# Shaping a nanobody against a flavin-dependent oxidoreductase

Our starting design is a 112-residue nanobody with a short CDR3, and modelling cannot say with any certainty how it sits on its target, an LLM class flavin-dependent oxidoreductase from Actinomycetes. Every structure and binding effect described here is computed, not measured.

Target sequence, possibly a single domain of the enzyme: MTPGTVLDAVRAYREAFRPSEVLSEPYVLVSADVVVAADDETARRLASPYGRWVLSIRSGHGAIPFPSPDEAAAHRWTDQERELVADRVSTQFAGVPEAVAEKLGALRRATDADELLITTITHRHADRVRSYELLARAWEKQDW

Starting nanobody: EVQLVESGGGLVQAGGSLRLSCVASGITVSENFLAWYRQPPGNERDWVATIWGSFIRYADSVKGRFTVSRDNAKNTLYLQMNSLEPEDTATYYCWDLKTDIWGQGTLVTVSS

This is the structural model for those sequences.
């Protein structure tokens, strides 16, 4: 399952939700895929395989292991392939902790979301753990 | 290079209409997460509307009066503003979430 699928599920949930005279609007959960690192260049490099990984899922052959940056860079993209993954890539955020936290706040406001579900995938597990640690500290400093 | 260029602002009487345009280059409006914001004089930027694929949302203050749309062939995002009120006076910006690029803005003044 991919983080981008959660945004599609939120849309379908709201469309199927049938309010009654006593019910409020449906609960909106929005997912975001992020990669946080101590500097922007590192964050972009760690995030760079995301499109290739999404492509594997949507090509019907099942998800590949998340590639290294070098493995992902070897793939030669067609225009069709770029279009197939554009919606997921356009909402992945990579950067330093404060920048990513600001983008997540902007996403929450621009979707009127009740809750954000944050996911991270990287080639190395240690990078994933570090990303969550850095984001959590920046998130706690946000004035929600 | 990513650029967003707003146009269509101007002076309009209360109750009037304007259509704003945001021409994009370096990104594709058909799939990108795009939004309109506005900054009233002396105030912070406020979110107005979002479009992302078939996902469309509006701030409560503009629901029913404003409509966001796009023309993929022209790579252009639109904001149709109807029933304008003096409180809608602001500089209007388009914004791309992924790149965090803002346009330079277009001023809308609504007189009573």
């Amino acid at each position: 399952m991919t983080p981008g699928t959660v945004l599609d599920a939120v849309r379908a949930y709201r469309e199927a939700f049938r309010p009654s005279e006593v019910l409020s609007e449906p609960y909106v959960l929005v997912s975001a895929d992020v990669v946080v690192a101590a500097d922007d260049e590192t964050a972009r490099r760690l995030a760079s395989p995301y499109g290739r990984w999404v492509l594997s899922i949507r090509s019907g052959h099942g998800a590949i292991p998340f590639p290294s940056p070098d493995e992902a860079a070897a793939h030669r993209w067609t225009d069709q392939e770029r279009e197939l993954v554009a919606d997921r890539v356009s909402t992945q955020f990579a950067g330093v902790p404060e920048a990513v936290a600001e983008k997540l706040g902007a996403l929450r406001r621009a979707t009127d979301a009740d809750e954000l579900l944050i996911t991270t995938i990287t080639h190395r597990h240690a990078d994933r753990v570090r990303s969550y640690e850095l984001l959590a500290r920046a998130w706690e400093k946000q004035d929600w | 290079e990513v650029q967003l260029v707003e146009s269509g602002g101007g002076l309009v009487q209360a109750g009037g209409s304007l259509r704003l345009s945001c021409v994009a280059s370096g990104i594709t409006v058909s799939e990108n997460f795009l939004a309109w914001y506005r900054q009233p004089p002396g105030n912070e930027r406020d979110w107005v509307a979002t479009i992302w694929g078939s996902f469309i949302r509006y701030a409560d203050s503009v629901k029913g009066r404003f409509t966001v749309s796009r023309d993929n062939a022209k790579n252009t995002l639109y904001l149709q503003m109807n029933s304008l009120e003096p409180e809608d006076t602001a500089t209007y910006y388009c914004w791309d979430l992924k790149t965090d690029i803002w346009g330079q803005g277009t001023l809308v003044t609504v007189s009573s």

Residues are numbered sequentially along each chain, not by an antibody scheme. Each round applies one or two substitutions to the reference, meaning the best design so far, and compares the variant with it.

## Across the three CDR loops

Round 1 tries S54->E in the nanobody's CDR2, and the prediction places it below the reference. A small polar side chain becomes a longer, negatively charged one. Neither version settles reliably on the target, so no contact can explain the drop.

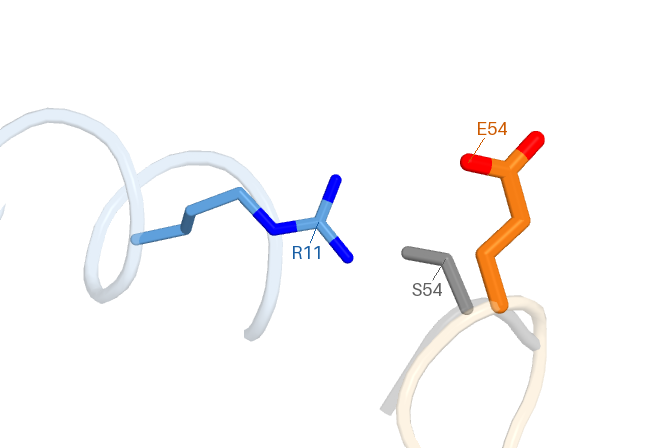
S54->E near target R11, with the old binder laid onto the new pose, the old side chain in gray, the new one in orange and target residues in blue. In every panel, a dashed line is a polar contact in that particular model; the text follows the consensus of the predictions, so the two can differ.

In round 2, F33->D in CDR1 is predicted to be detrimental to binding. Aspartate replaces a greasy ring with a charge that is costly to bury. That may matter, but the placement is still too uncertain to tell.

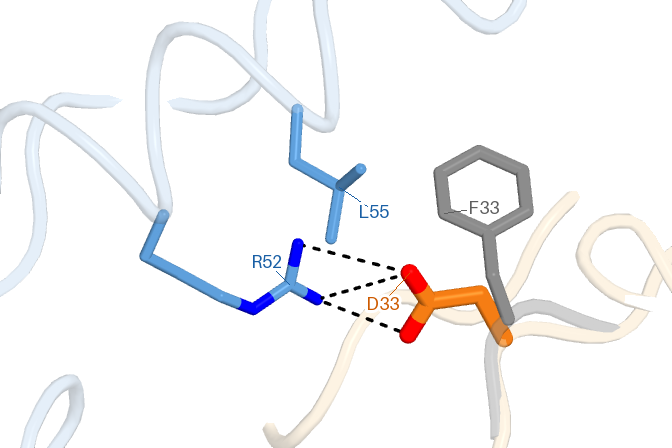
F33->D with target R52 and L55, the old binder laid onto the new pose.

Round 3 brings K98->P + D100->Y in CDR3, probably a looser binder than the reference. The pair removes two charges, restricts the backbone and adds an aromatic ring. Without a dependable pose, we cannot assign the loss to any of these.

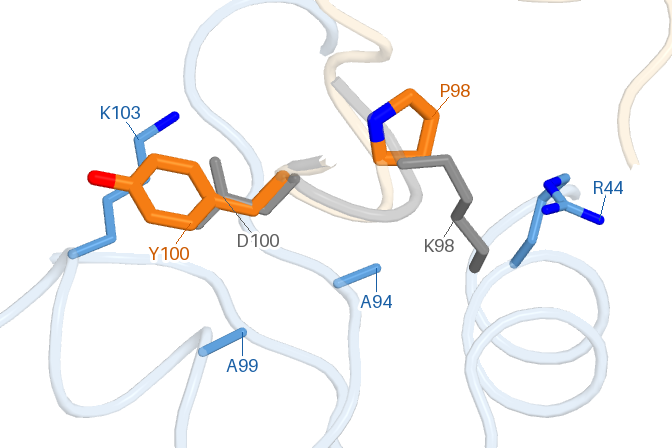
K98->P + D100->Y with target R44, A94, A99 and K103, the old binder laid onto the new pose.

Round 4 modifies CDR1 through F33->L, and predicted affinity rises. The nanobody now takes up a defined position, with L33 just brushing target L107, A110 and T111 on a helix. So light a touch hardly explains the gain. Perhaps leucine, hydrophobic yet smaller than phenylalanine and uncharged unlike aspartate, lets the surrounding surface seat itself. This variant becomes the reference.

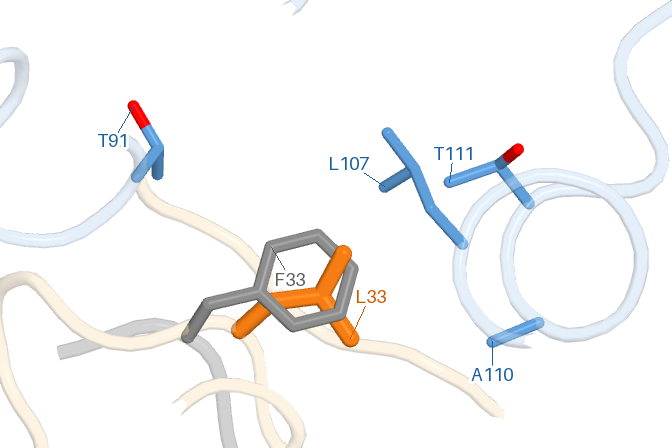
F33->L with target T91, L107, A110 and T111.

## CDR2, CDR3 and the target's helices

In round 5, predicted affinity for G53->I + L97->Y goes up. In CDR2, G53 had no lasting contact, whereas I53 rests against target A86 and D87. In CDR3, L97 already lay against target F93, K103, A106 and L107, with a hydrogen bond from its own backbone to K103. Y97 trades F93 for T91, keeps the rest and adds a hydrogen bond to the backbone of K103.

Elsewhere, the nanobody's W52 gains a hydrogen bond to target S90, while its T50 stops packing against A110. Both new side chains plausibly help by covering more of the helical surface, though their contributions cannot be separated. Both are carried forward.

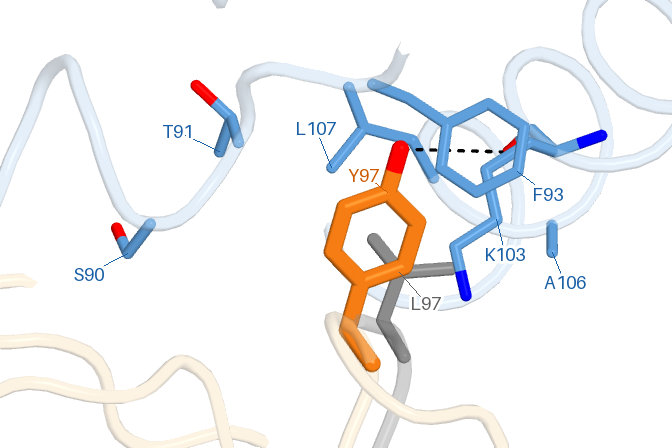
L97->Y with target S90, T91, F93, K103, A106 and L107.

Round 6 tests F55->N in CDR2, which the prediction puts far below the reference. The F55 ring lay against target T111. N55 instead hydrogen bonds to the backbone of R109 and A110, and the nanobody adopts a different pose. The loss may reflect that rearrangement in this particular design more than a strict need for the ring.

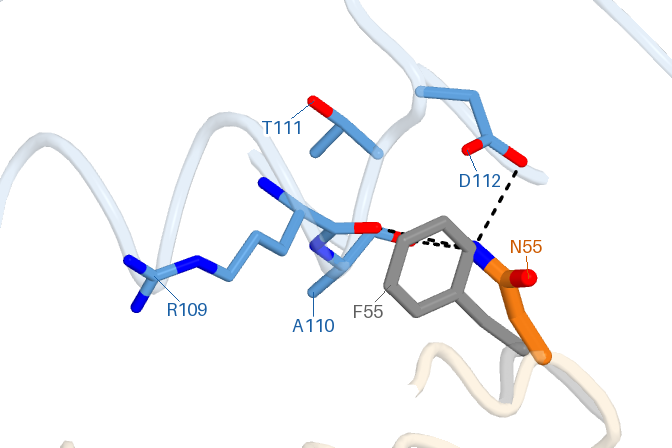
F55->N with target R109, A110, T111 and D112, the old binder laid onto the new pose.

In round 7, I53->L + Y97->E is strongly detrimental to predicted binding. The complex loses its defined arrangement, leaving no trustworthy counterpart to the contacts of I53 and Y97. Glutamate seems a poor match for a patch containing target A106 and L107, even with K103 nearby, but the change at position 53 could also contribute.

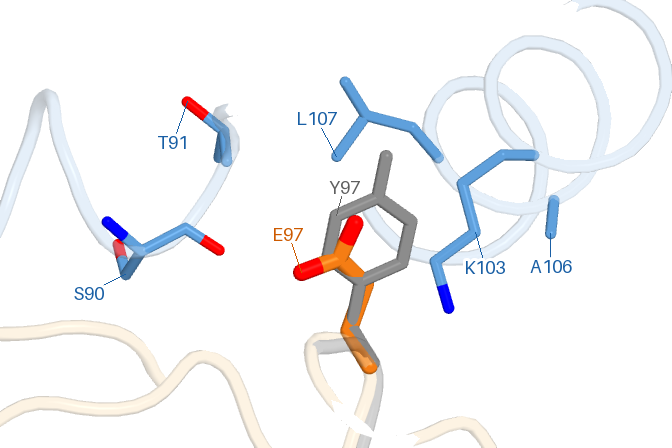
Y97->E with target S90, T91, K103, A106 and L107, the variant laid onto the earlier design's pose.

Round 8 takes Y97->Q alone, and it is probably much looser than the reference. Again the nanobody has no reliable placement. Glutamine can hydrogen bond and carries no charge, so the result suggests that position 97 needs nonpolar bulk against target T91, K103, A106 and L107.

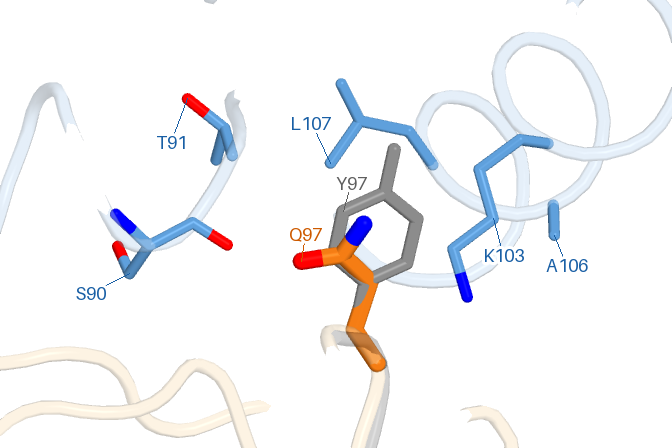
Y97->Q with target S90, T91, K103, A106 and L107, the variant laid onto the earlier design's pose.

Round 9 changes the same position through Y97->H, and predicted affinity falls sharply. The pose becomes uncertain here too. Histidine keeps a ring, but a smaller and more polar one. Since leucine supported a defined complex earlier, hydrophobic surface appears to matter more here than aromaticity itself.

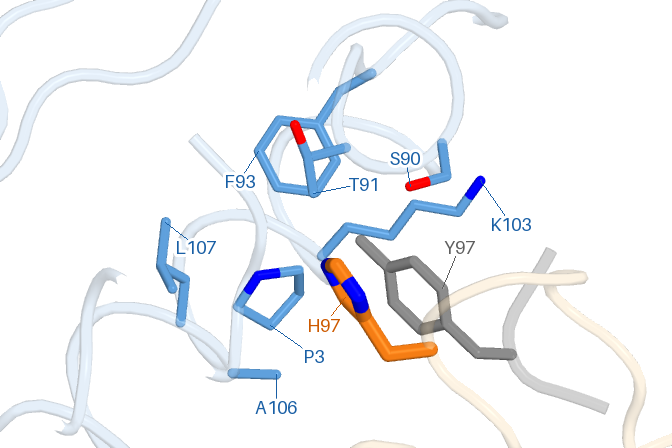
Y97->H with target P3, S90, T91, F93, K103, A106 and L107.

## CDR1 and CDR3

In round 10, predicted affinity goes up with N32->S in CDR1. N32 only grazed target S90, and S32 makes no persistent contact at all, so the contacts do not account for the improvement. A smaller side chain may simply suit the loop better. S32 joins the reference.

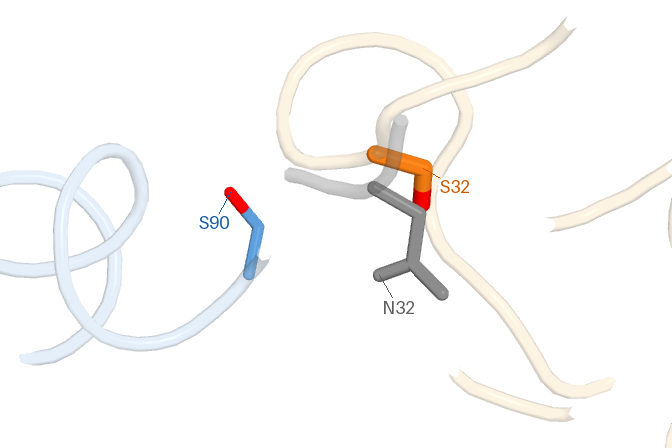
N32->S with target S90.

Round 11 pairs E31->Q + L33->V in CDR1, and the prediction places the variant below the reference. Q31 lies against target A86, just as E31 did. L33 lightly touched target T91, L107 and T111, whereas the shorter V33 leans on S90. The nanobody's W52 also loses its packing against target V30. The shifts hint that valine supports this region less well, but neither substitution is tested alone.

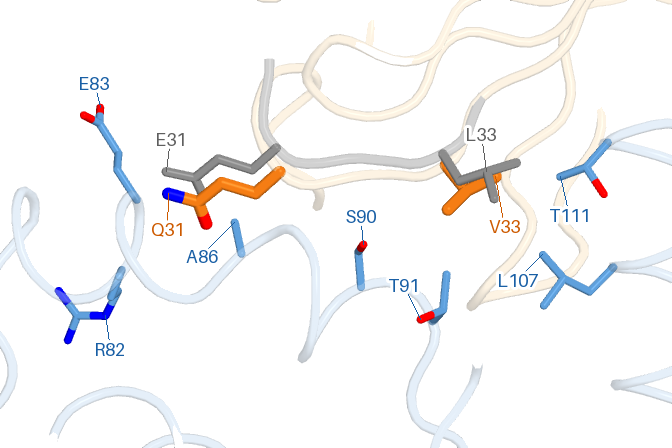
E31->Q + L33->V with target R82, E83, A86, S90, T91, L107 and T111.

In round 12, D100->S in CDR3 is predicted to be highly detrimental. D100 made only glancing contact with target K103, yet with serine the nanobody no longer docks reliably. That contact is too slight to explain so large an effect. The aspartate may offer a longer-range attraction to the lysine, or help hold CDR3 in shape.

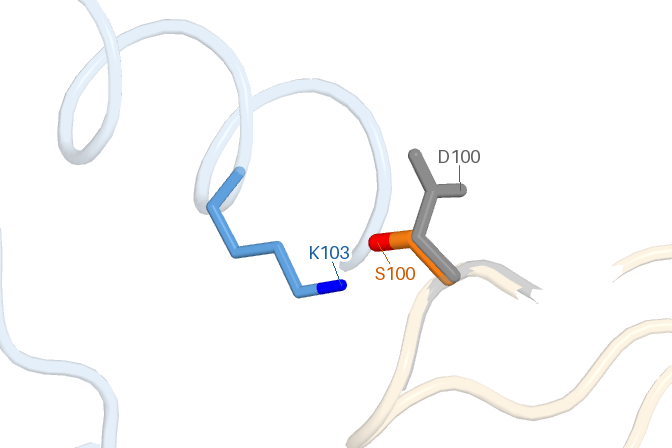
D100->S with target K103, the variant laid onto the earlier design's pose.

Round 13 introduces E31->M, probably a tighter binder than the reference. E31 packed only against target A86, while M31 stretches across R82, E83 and A86 on the same helix. Methionine is flexible and nonpolar, well suited to lying along the carbon stems of charged side chains. It also removes a negative charge near target E83, which may help. M31 is carried forward.

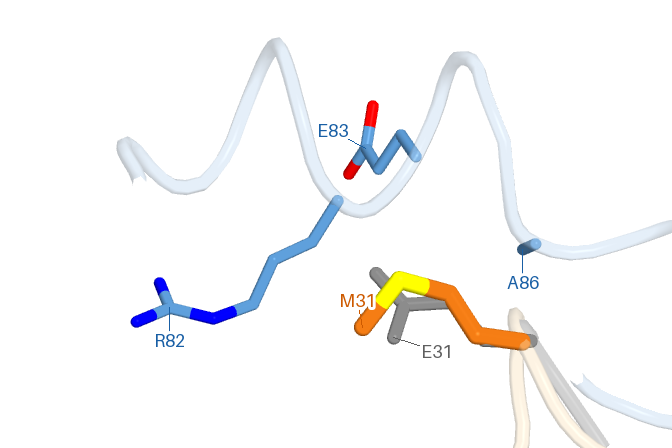
E31->M with target R82, E83 and A86.

Round 14 modifies CDR3 through W95->E + Y97->L, and predicted affinity drops steeply. W95 covered target A106 and A110, and Y97 lay against T91, K103 and L107. The variant has no dependable pose. Alanines leave an open nonpolar surface that suits tryptophan's broad ring and offers glutamate little. With leucine tolerated at 97 earlier, suspicion falls on W95->E, although this round does not isolate it.

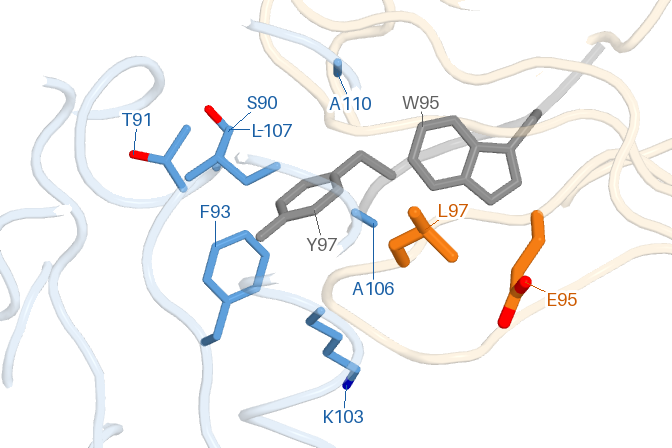
W95->E + Y97->L with target S90, T91, F93, K103, A106, L107 and A110.

## The flank of CDR2 and the middle of CDR3

In round 15, predicted affinity stays about the same with I56->K in CDR2. Neither side chain keeps up a contact with the target, which probably explains why such different chemistry is tolerated. The nanobody's neighbouring R57 comes to rest against target D112, without a clear benefit. The reference keeps I56.

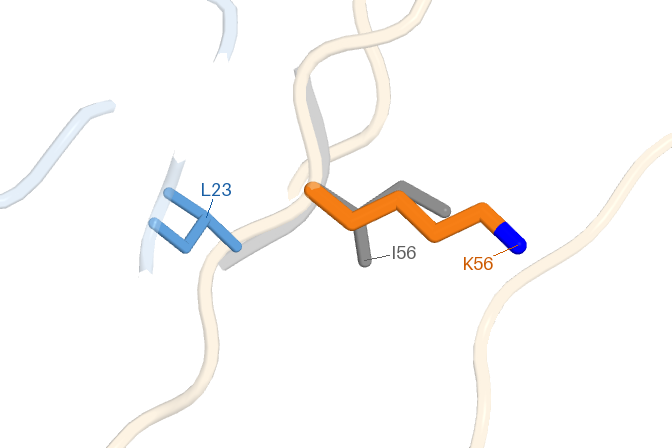
I56->K with target L23.

Round 16 tries K98->T in CDR3, and the prediction places it far below the reference. K98 hydrogen bonded to the backbone of target V89 and Q92, where a helix gives way to a loop. T98 instead bonds to the backbone of S90 and, through its own backbone, to K103. The nanobody's M31 also loses contact with target R82.

Helix ends often expose backbone carbonyls that welcome a positive amine. Lysine's reach and charge likely suit this spot in a way that threonine's replacement bonds cannot match.

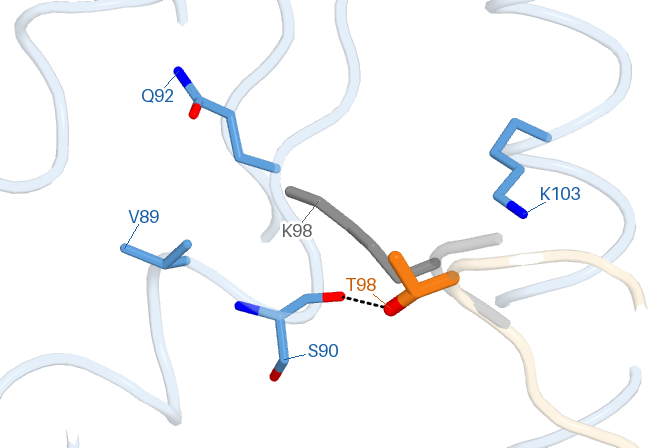
K98->T with target V89, S90, Q92 and K103.

In round 17, F55->N + I56->K is roughly neutral for predicted binding. F55 lay against target V28 and T111, while N55 has no lasting contact, and position 56 remains disengaged. The nanobody's I53 picks up target A86 and its R57 picks up T111, but W52 loses both its hydrogen bond to S90 and its packing against T91.

These gains and losses may offset each other. F55->N was far more costly in round 6, but the reference has since changed at positions 31 and 32, so we cannot credit K56 with a rescue. Neither substitution is kept.

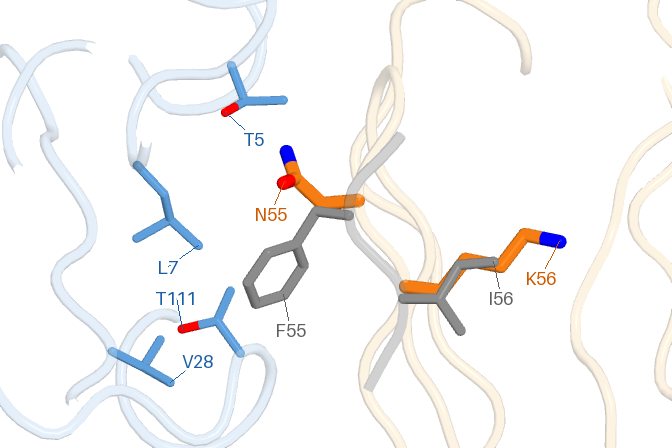
F55->N + I56->K with target T5, L7, V28 and T111.

## What this target wants

The best design overall comes from round 13 and carries E31->M + N32->S + F33->L + G53->I + L97->Y. Its predicted binding is far better than the start's, and its modelled interface is well defined.

Final nanobody: EVQLVESGGGLVQAGGSLRLSCVASGITVSMSLLAWYRQPPGNERDWVATIWISFIRYADSVKGRFTVSRDNAKNTLYLQMNSLEPEDTATYYCWDYKTDIWGQGTLVTVSS

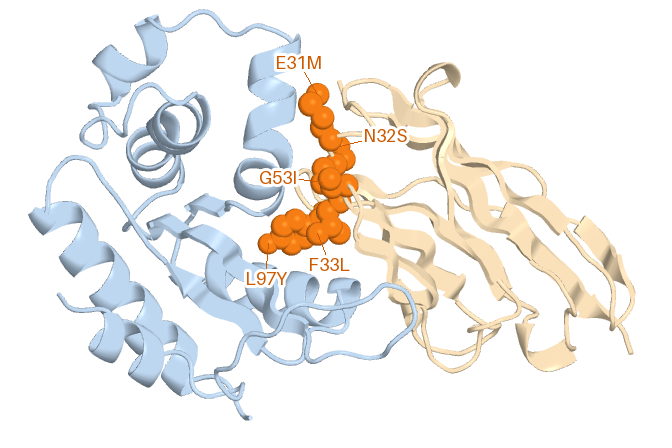
The whole final complex, with the target in pale blue, the binder in pale orange and side chains that differ from the start as orange spheres.

The predictions favor a binder that covers two helical stretches of the target, R82 to T91 and K103 to T111, with largely hydrophobic side chains. CDR3 appears central. Position 97 wants nonpolar bulk, with tyrosine the preferred choice against target T91, K103 and L107. Beside it, W95 covers target A106 and A110, and the long, positive K98 reaches the backbone of V89 and Q92. Aspartate is favored at 100 despite its slight contact.

In CDR1, the predictions favor flexible methionine at 31 along target R82, E83 and A86, small serine at 32 and medium-sized leucine at 33. In CDR2, I53 rests on target D87, and W52 packs against V30 and T91 while hydrogen bonding to S90. F55 covers target V28 and T111, though its importance depends on context, and position 56 accepts either isoleucine or lysine.

Some modelled contacts remain untested. The nanobody's T50 and framework W47 both hydrogen bond to the backbone of target A110, and W47 also packs against A110 and D112. Framework D60 sits near target E25, a pairing of like charges that could be worth relieving.

Above all, the predictions argue against polar replacements for Y97, a short side chain at 98 and serine at 100. Acidic residues also fare poorly at 33 and 54 in the starting design, and at 95 as part of a pair. Extra hydrogen bonds are no guarantee of tighter predicted binding, and seem most useful when the hydrophobic packing around them stays intact.